Biochemist: The target here is CopZ, a copper chaperone from *Picrophilus oshimae*, possibly just one domain of it. Its sequence: MTKMKVTLKVYGMTCDDCVLHVKKGLEQVGKNVKVSIDGNASLEIDDSIDPYKIPSLEVFSGRYKAQVREIKDE
The binder is a nanobody, a single antibody domain that grips through three loops, CDR1, CDR2 and CDR3. The starting design: EVQLQASGGGLVQAGGSLRLSCAASRSSDEFLMMGWYRQAPGKQRELVASIFSSGRARYPDSVKGRFAISRDNAENTVYLQMNSLKPEDTAVYYCNTIDLGLQRFWGQGTQVTVSS

Here is the predicted structure of the unmutated complex.
Amino acid sequence: MTKMKVTLKVYGMTCDDCVLHVKKGLEQVGKNVKVSIDGNASLEIDDSIDPYKIPSLEVFSGRYKAQVREIKDE
Amino acid sequence: EVQLQASGGGLVQAGGSLRLSCAASRSSDEFLMMGWYRQAPGKQRELVASIFSSGRARYPDSVKGRFAISRDNAENTVYLQMNSLKPEDTAVYYCNTIDLGLQRFWGQGTQVTVSS
């Protein structure tokens, strides 16, 4: 009821350790985090969280970059 | 470190209105979350409004249609307009933010009391 599903494109992941780092970073803000080496990622966030600020999180301040692709209200 | 200064609470009769203000020490563009919570005695703190940098607002069903959150980007201030107040709205109201480093900050509470 009070959740949003956010789909992201993530750049800069070149290995399984990279995928794990991005996943752990997103888990700090959301749940049911899925990250794939091909750059597809998704998570569920509380609807009070601004999804367009996710790419500005620390995990995306260096080698990894993210773009919001889709937001679905639940 | 974010400083949040909340004000505007008070005593009002049922059906009345109040406007709360929360001034932040940083730009609203630096927040993952900005909003208002309330806590009544013996109850858990609950979210009553949040606002995105785009201006989009979110509300739980308990206040939807009665409360309106807004922001003044030039003053780094967020407002909560509370209309059609009910005794059940009696609580301490807190403004709250989560910054981009995922740190949560709370303002001091402001008491809202709605009498029958």
Residues are numbered sequentially along each chain as shown. Where does the nanobody sit?

Structural biologist: Mostly on the target's 47–58 stretch, with Gln28 and Val29, Met4 and Asp73 alongside. From CDR1, the binder's Leu32 packs on the target's Val29, Ile49, Lys53 and Leu57, and Met33 covers Ser48 and Ile49. From CDR2, Phe52 lies across Met4, Ser48, Ile49, Asp50 and Pro51, Ser53 hydrogen-bonds to Asp50, and Arg56 and Arg58 form salt bridges with target aspartates. From CDR3, Leu100 meets Ser56 and Leu102 meets Gln28 and Leu57. All of this, structures and verdicts alike, is computed by structure prediction; nothing has been measured.

Biochemist: The first trial is L102V, trimming a CDR3 leucine. Would that variant outcompete the current lead, which is still the starting design?

Structural biologist: Plausibly not; the two look evenly matched in the predictions, so the lead stays. Leu102 packs on the target's Gln28 and Leu57, while Val102 packs on Gln28 and Val29. Elsewhere, the binder's Leu32 loses Val29 and Ile49, and Phe52 loses Met4. Valine is smaller but still nonpolar, which may be why it remains tolerable here.

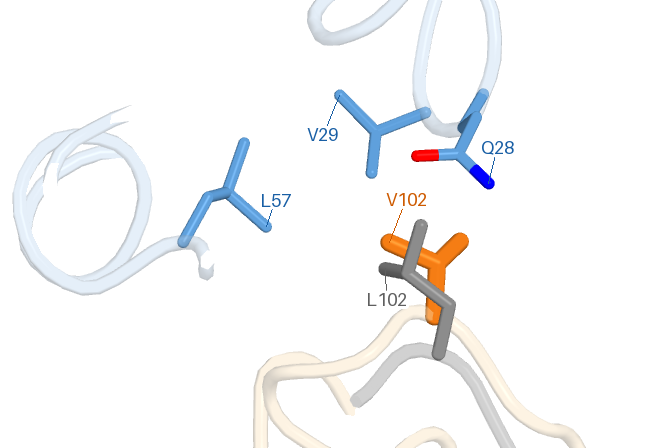
L102V, with the old side chain in gray, the new one in orange and the target's Gln28, Val29 and Leu57 in blue. Only one of the repeated predictions is pictured each time, with dashes for its possible hydrogen bonds; only those that persist from model to model count as bonds in the text.

Biochemist: Same position, other direction: L102M. Does it favour or disfavour binding?

Structural biologist: It disfavours binding, by a large predicted margin, and is dropped. Leu102's contacts with the target's Gln28 and Leu57 have no dependable replacement, because the model cannot settle on how the methionine variant docks. Methionine is nonpolar too, so greasiness alone isn't enough; its longer, more flexible chain may suit this spot poorly.

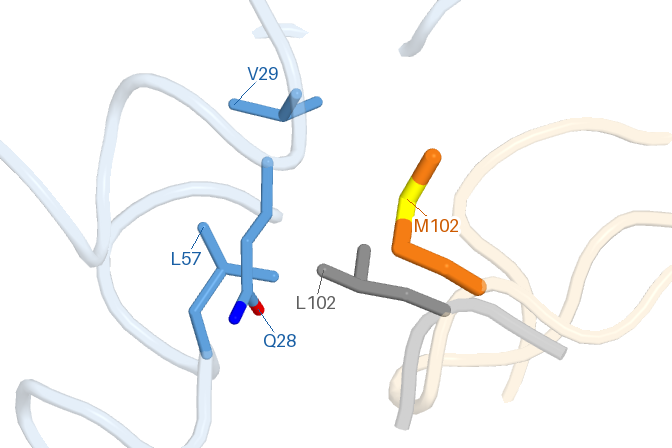
L102M, shown with the target's Gln28, Val29 and Leu57.

Biochemist: Now CDR1, with L32I. Does it leave the binder holding the target any differently from the current lead?

Structural biologist: Yes, more strongly, according to the predictions, and L32I is carried forward. Leu32 packs on the target's Val29, Ile49, Lys53 and Leu57. Ile32 keeps the last three, exchanges Val29 for Ile54, and preserves the backbone-to-backbone hydrogen bond with Asp50. The two side chains are equally greasy and differ only in branching, so the gain is probably a matter of shape.

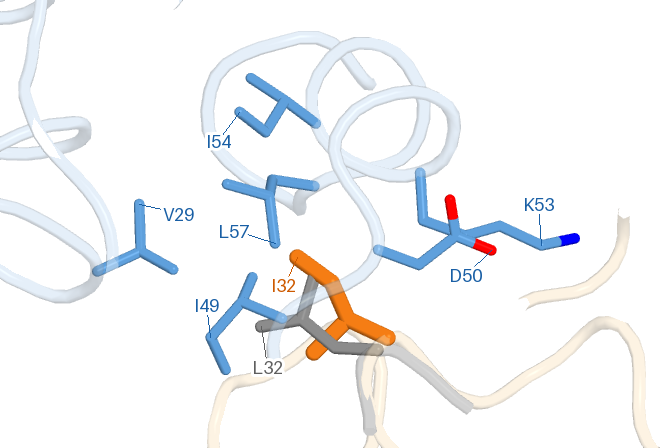
L32I, shown with the target's Val29, Ile49, Asp50, Lys53, Ile54 and Leu57.

Biochemist: The next trial is I98T, at the start of CDR3. Tighter, looser or the same?

Structural biologist: Looser, and by a lot, as modelled; Ile98 stays. That is striking, since Ile98 only grazes the target's Ile49. With threonine the predicted docking is no longer reliable. Threonine is more polar, which may be unwelcome beside an isoleucine, but so slight a contact doesn't fully explain so large a loss.

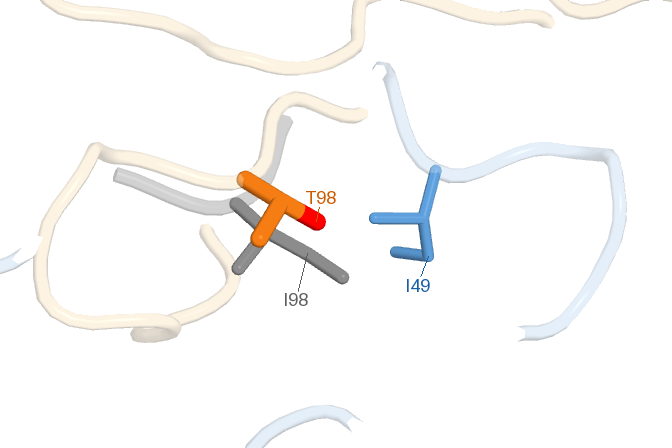
I98T laid onto the earlier design's pose, with the target's Ile49.

Biochemist: Two CDR2 replacements come together next: S50D and R56F. Would the double variant outcompete the current lead?

Structural biologist: No, plausibly it would lose, and heavily; both are discarded. In the lead, Ser50 packs on the target's Ser48 and Arg56 makes a salt bridge with Asp73. The double variant has no trustworthy predicted pose. Phenylalanine carries no charge, so it cannot form that salt bridge, but this trial can't say which replacement does the damage.

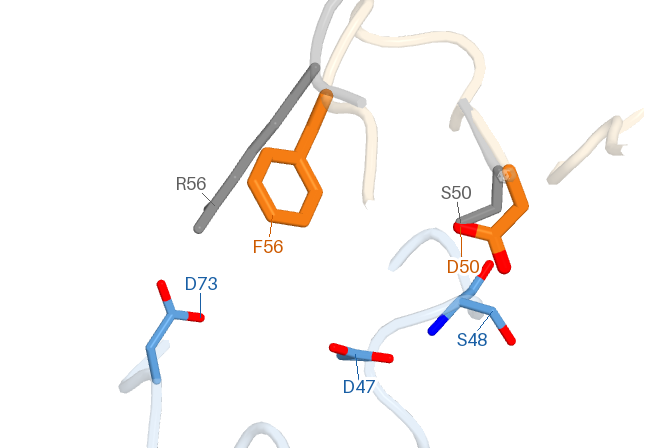
S50D and R56F laid onto the earlier design's pose, with the target's Asp47, Ser48 and Asp73.

Biochemist: Staying in CDR2, F52T swaps a large aromatic for a small polar residue. Does it favour or disfavour binding?

Structural biologist: It disfavours binding in the predictions, plainly though not drastically, so Phe52 remains. Phe52 spans the target's Met4, Ser48, Ile49, Asp50 and Pro51; Thr52 keeps only Asp50. The binder's Arg56 picks up Met4, which evidently doesn't compensate. The likely reason is size: threonine is too small to cover that patch.

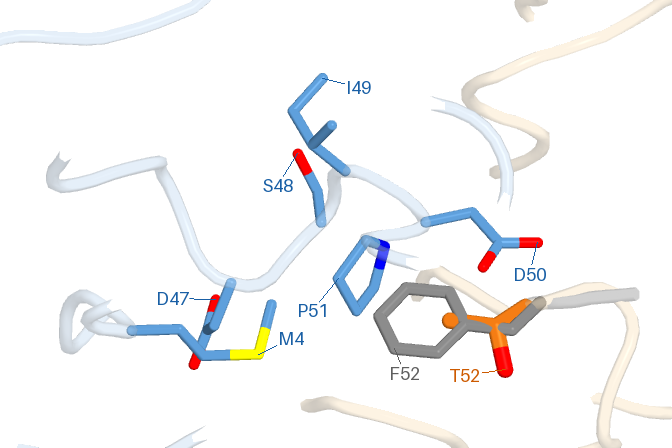
F52T, shown with the target's Met4, Asp47, Ser48, Ile49, Asp50 and Pro51.

Biochemist: Another pair: S53P in CDR2 with L100Y in CDR3. Would the binder hold the target any differently?

Structural biologist: Yes, much more weakly, the predictions suggest, and neither replacement is kept. Ser53 hydrogen-bonds to the target's Asp50, partly through its own backbone, and Leu100 packs on Ser56. With both changed, no convincing arrangement emerges. Proline has no polar side-chain group to hydrogen-bond with, a plausible cost at 53, but the two effects can't be separated.

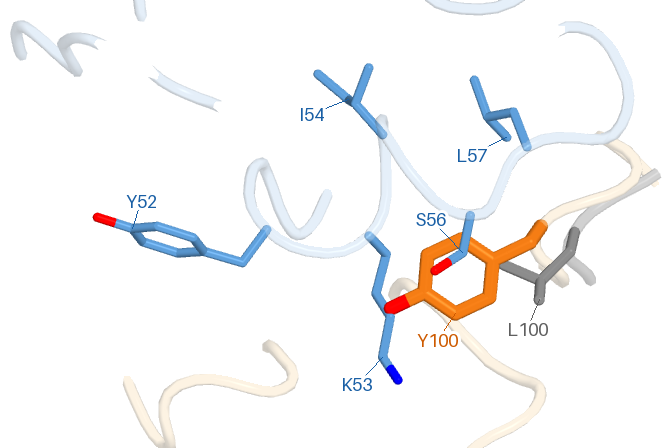
L100Y laid onto the earlier design's pose, with the target's Tyr52, Lys53, Ile54, Ser56 and Leu57.

Biochemist: Next, F31Y in CDR1 together with L100I in CDR3. What is the verdict?

Structural biologist: Looser, with a large predicted drop; the lead is unchanged. Phe31 merely grazes the target's Lys53, whereas Leu100 packs on Ser56. The double variant isn't placed with any confidence. Tyrosine adds only a hydroxyl to phenylalanine, and isoleucine only rearranges leucine's branching, so the contacts don't explain the size of the loss or assign the blame.

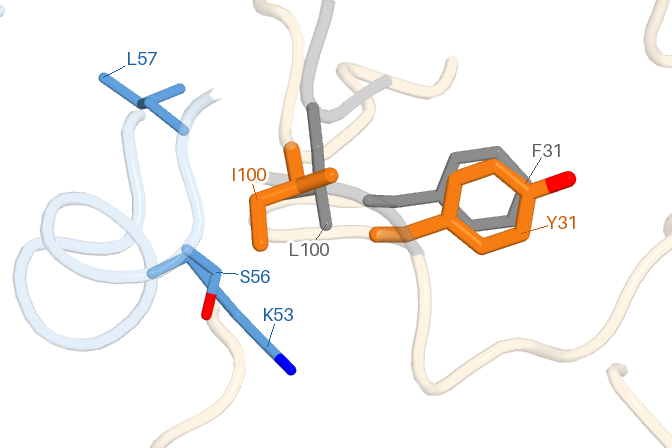
F31Y and L100I laid onto the earlier design's pose, with the target's Lys53, Ser56 and Leu57.

Biochemist: I32L, which restores the original CDR1 residue, now comes with L100P. Would this variant outcompete the current lead?

Structural biologist: No, plausibly it would lose badly, so Ile32 and Leu100 both stay. Ile32 packs on the target's Ile49, Lys53, Ile54 and Leu57, and Leu100 on Ser56; the variant yields no dependable pose to compare. Leucine at 32 docks acceptably in the starting design, so proline's rigidity at 100 is the likelier problem, though L100P isn't tested alone.

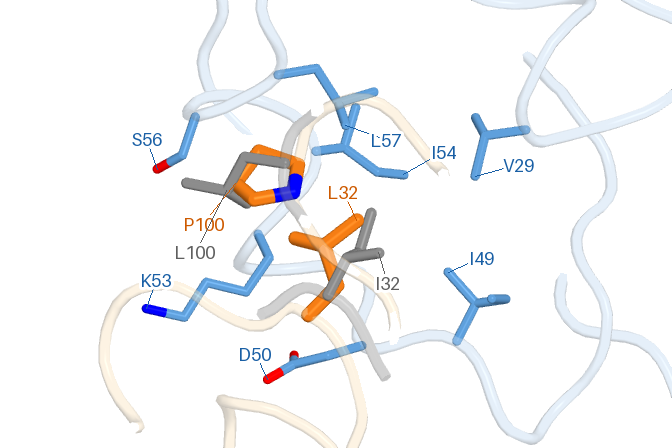
I32L and L100P laid onto the earlier design's pose, with the target's Val29, Ile49, Asp50, Lys53, Ile54, Ser56 and Leu57.

Biochemist: What about a charge at that CDR1 position? Does I32R favour or disfavour binding?

Structural biologist: It disfavours binding, strongly, in the modelled ranking, and is rejected. Ile32 sits among the target's Ile49, Ile54 and Leu57, beside Lys53. Once arginine takes its place, the predicted complex loses its definition. A positive charge among greasy residues, next to a lysine, is probably a poor match.

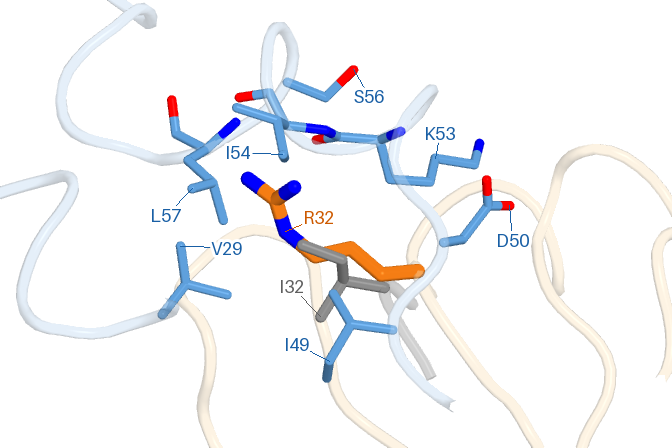
I32R laid onto the earlier design's pose, with the target's Val29, Ile49, Asp50, Lys53, Ile54, Ser56 and Leu57.

Biochemist: Then keep it greasy but make it larger: I32F. Does that bind any differently from the current lead?

Structural biologist: Yes, far more weakly, by prediction, and Ile32 holds its place. Its packing on the target's Ile49, Lys53, Ile54 and Leu57 isn't reliably reproduced, nor is the backbone hydrogen bond with Asp50. Phenylalanine is nonpolar, so polarity isn't the issue; the bulk of its ring may be.

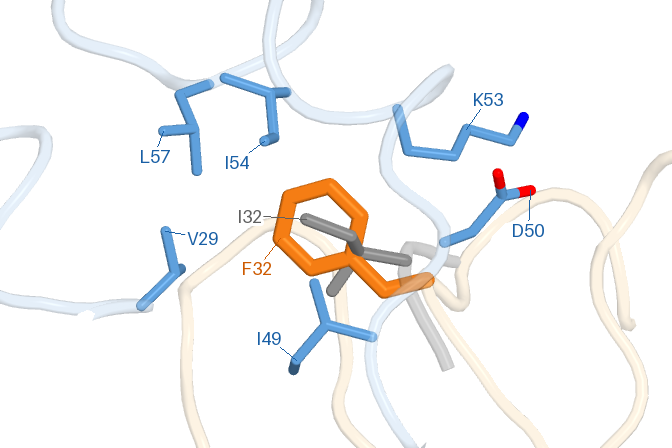
I32F, shown with the target's Val29, Ile49, Asp50, Lys53, Ile54 and Leu57.

Biochemist: L100I returns, this time by itself. Tighter, looser or the same?

Structural biologist: Looser, again by a wide predicted margin, so Leu100 stays. Its packing on the target's Ser56 fades to a glancing touch on Ser56 and Leu57, and the binder's Ile32 lets go of Leu57 as well. Leucine and isoleucine differ only in shape, so shape seems to matter here. This replacement alone is enough for a large loss, which bears on the earlier pairing with F31Y.

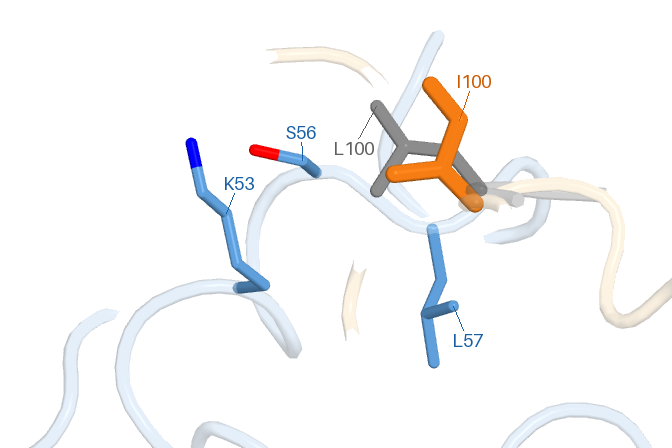
L100I, shown with the target's Lys53, Ser56 and Leu57.

Biochemist: In CDR2, S50L puts a larger greasy side chain where a serine sits. Would it outcompete the current lead?

Structural biologist: No, plausibly it would lose by a long way, and Ser50 is retained. Ser50 packs on the target's Ser48, one small polar residue against another. The leucine variant gives no pose worth trusting. Leucine is both bulkier and less polar, and either could count against it.

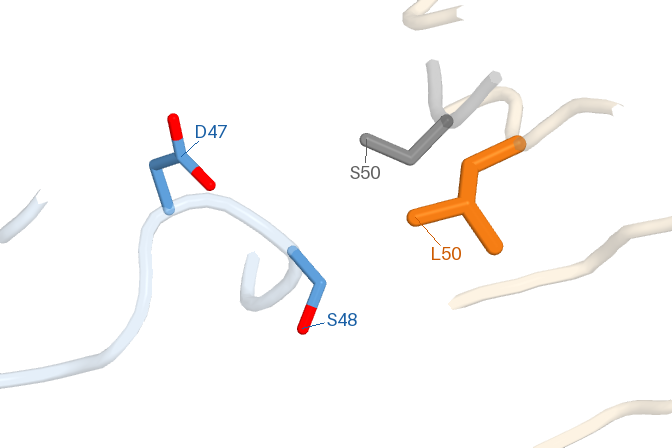
S50L, shown with the target's Asp47 and Ser48.

Biochemist: Back to the start of CDR3 with I98N. Does it favour or disfavour binding?

Structural biologist: It disfavours binding, with another large predicted loss, and is not adopted. As with threonine, a residue that only skims the target's Ile49 is exchanged for a more polar one, and confidence in the docked arrangement disappears. A nonpolar side chain seems to be needed here, although the direct contact is too small to show why.

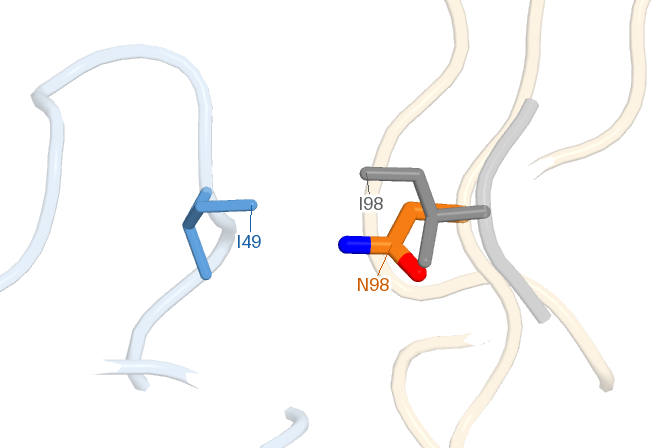
I98N laid onto the earlier design's pose, with the target's Ile49.

Biochemist: L102F brings an aromatic ring to the end of CDR3. Does the binder hold the target any differently?

Structural biologist: Yes, more weakly, the predictions indicate, though this is a plain loss rather than a collapse. Leu102 stays. In the current lead it packs on the target's Gln28, Val29 and Leu57, and Phe102 touches all three as well. The changes lie elsewhere: the binder's Ile32 loses Leu57 and Phe52 loses Ser48, while Leu47 gains Ser48. The larger ring may be disturbing its neighbours.

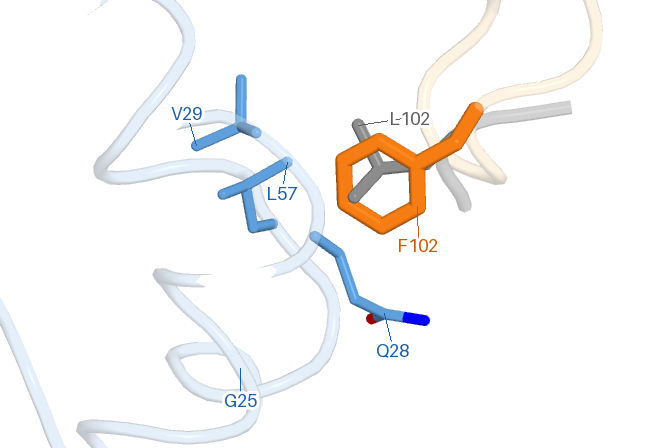
L102F, shown with the target's Gly25, Gln28, Val29 and Leu57.

Biochemist: Now a pair across two loops: F52Y in CDR2 and G101K in CDR3. What is the verdict?

Structural biologist: Tighter, by a plain predicted margin, and both join the current lead alongside L32I. Tyr52 still packs on the target's Ile49, Asp50 and Pro51. It gives up Met4 and Ser48 but gains a side-chain hydrogen bond to the backbone of Asp47. Tyrosine keeps the aromatic ring and adds a hydroxyl, which fits that trade. Gly101 grazes Glu58, and Lys101 shows no steady contact yet. The two aren't tested separately, so the credit stays shared.

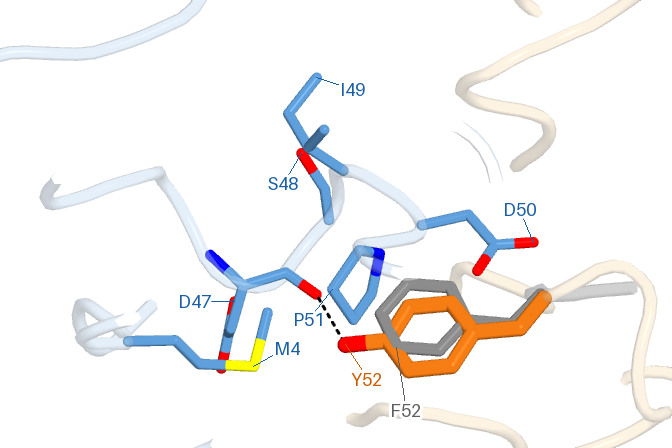
F52Y, shown with the target's Met4, Asp47, Ser48, Ile49, Asp50 and Pro51.

Biochemist: L100K puts a second lysine beside that one. Would this variant outcompete the current lead?

Structural biologist: No, plausibly it would lose heavily, so Leu100 is kept once more. In this lead, Leu100 packs on the target's Lys53 and Ser56, and with lysine the model finds no secure placement. Setting a positive charge against the target's own lysine is a likely source of trouble.

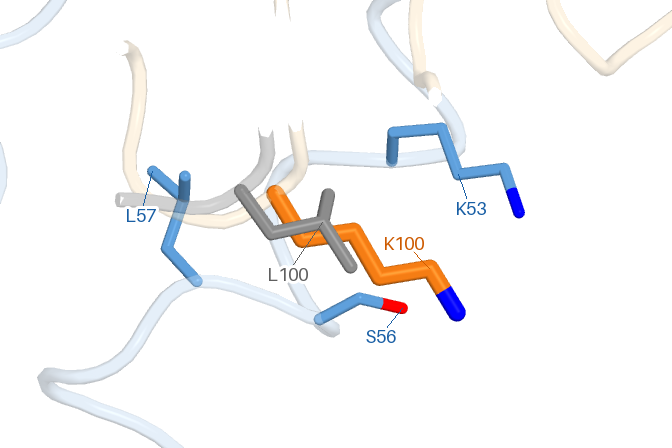
L100K laid onto the earlier design's pose, with the target's Lys53, Ser56 and Leu57.

Biochemist: L102V comes round again, now alongside Ile32, Tyr52 and Lys101. Does it favour or disfavour binding?

Structural biologist: It favours binding this time, by a plain predicted margin, and is carried forward. Val102 keeps the target's Gln28 and Val29 but releases Leu57. Nearby, the binder's Leu100 gains a backbone-to-backbone hydrogen bond with Glu58, and Lys101 now packs on Glu58, an opposite charge. On the other side of the ledger, Ile32 loses Ile54 and Arg56 loses its salt bridge with Asp73. The same replacement is neutral in the starting design, so its value seems to depend on its surroundings.

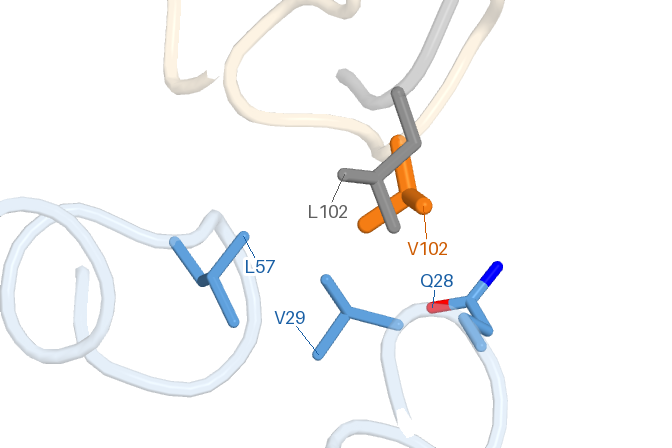
L102V, shown with the target's Gln28, Val29 and Leu57.

Biochemist: So where does the design end up?

Structural biologist: With four replacements, L32I, F52Y, G101K and L102V, and a predicted ranking far above the starting design. This is the overall best, and its interface is modelled with confidence. The final sequence: EVQLQASGGGLVQAGGSLRLSCAASRSSDEFIMMGWYRQAPGKQRELVASIYSSGRARYPDSVKGRFAISRDNAENTVYLQMNSLKPEDTAVYYCNTIDLKVQRFWGQGTQVTVSS

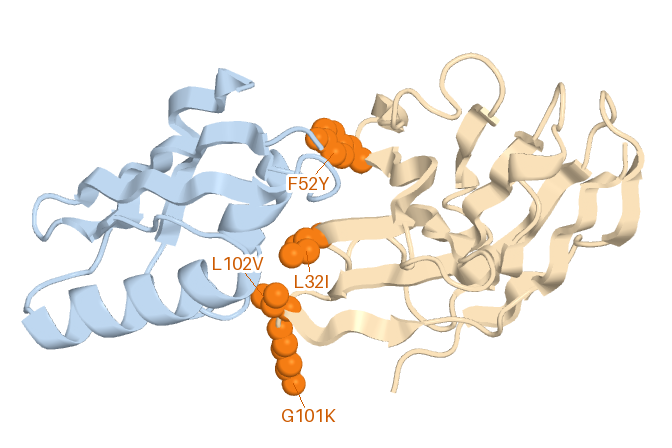
The whole final complex, with the target in pale blue, the binder in pale orange and the side chains that differ from the start as orange spheres.

Biochemist: What does this target want from a binder, then?

Structural biologist: The predictions favor a snug, mostly nonpolar fit, with polar contacts around it. At 32, they favor isoleucine, with leucine second; arginine and phenylalanine both fare badly against the target's Ile49, Lys53 and Leu57. At 100, keep leucine: isoleucine and lysine each fail alone, while tyrosine and proline fail only in company, so their case is less certain. At 102, valine or leucine suits Gln28 and Val29, with valine ahead only in the later background; phenylalanine is worse and methionine much worse.

Biochemist: And CDR2?

Structural biologist: Position 52 wants a broad aromatic over Ile49, Asp50 and Pro51. Threonine is too small, and tyrosine looks attractive for its bond to Asp47, though it arrives together with G101K. Keep serine at 50, since leucine fails there alone. Ser53 is worth keeping for its hydrogen bonds to Asp50, though proline is tried only in a pair. Arg58 holds a salt bridge with Asp47 in the final model and is never varied. Arg56's salt bridge seems dispensable, as the best design lacks it.

Biochemist: Anything to watch for beyond the main contacts?

Structural biologist: Two things. Ile98 hardly meets the target, yet both polar substitutes are predicted to be ruinous, so a small contact doesn't mean a free position. And charge should match its surroundings: lysine at 101 can face Glu58, whereas positive charge at 32 or 100, near Lys53, is best avoided.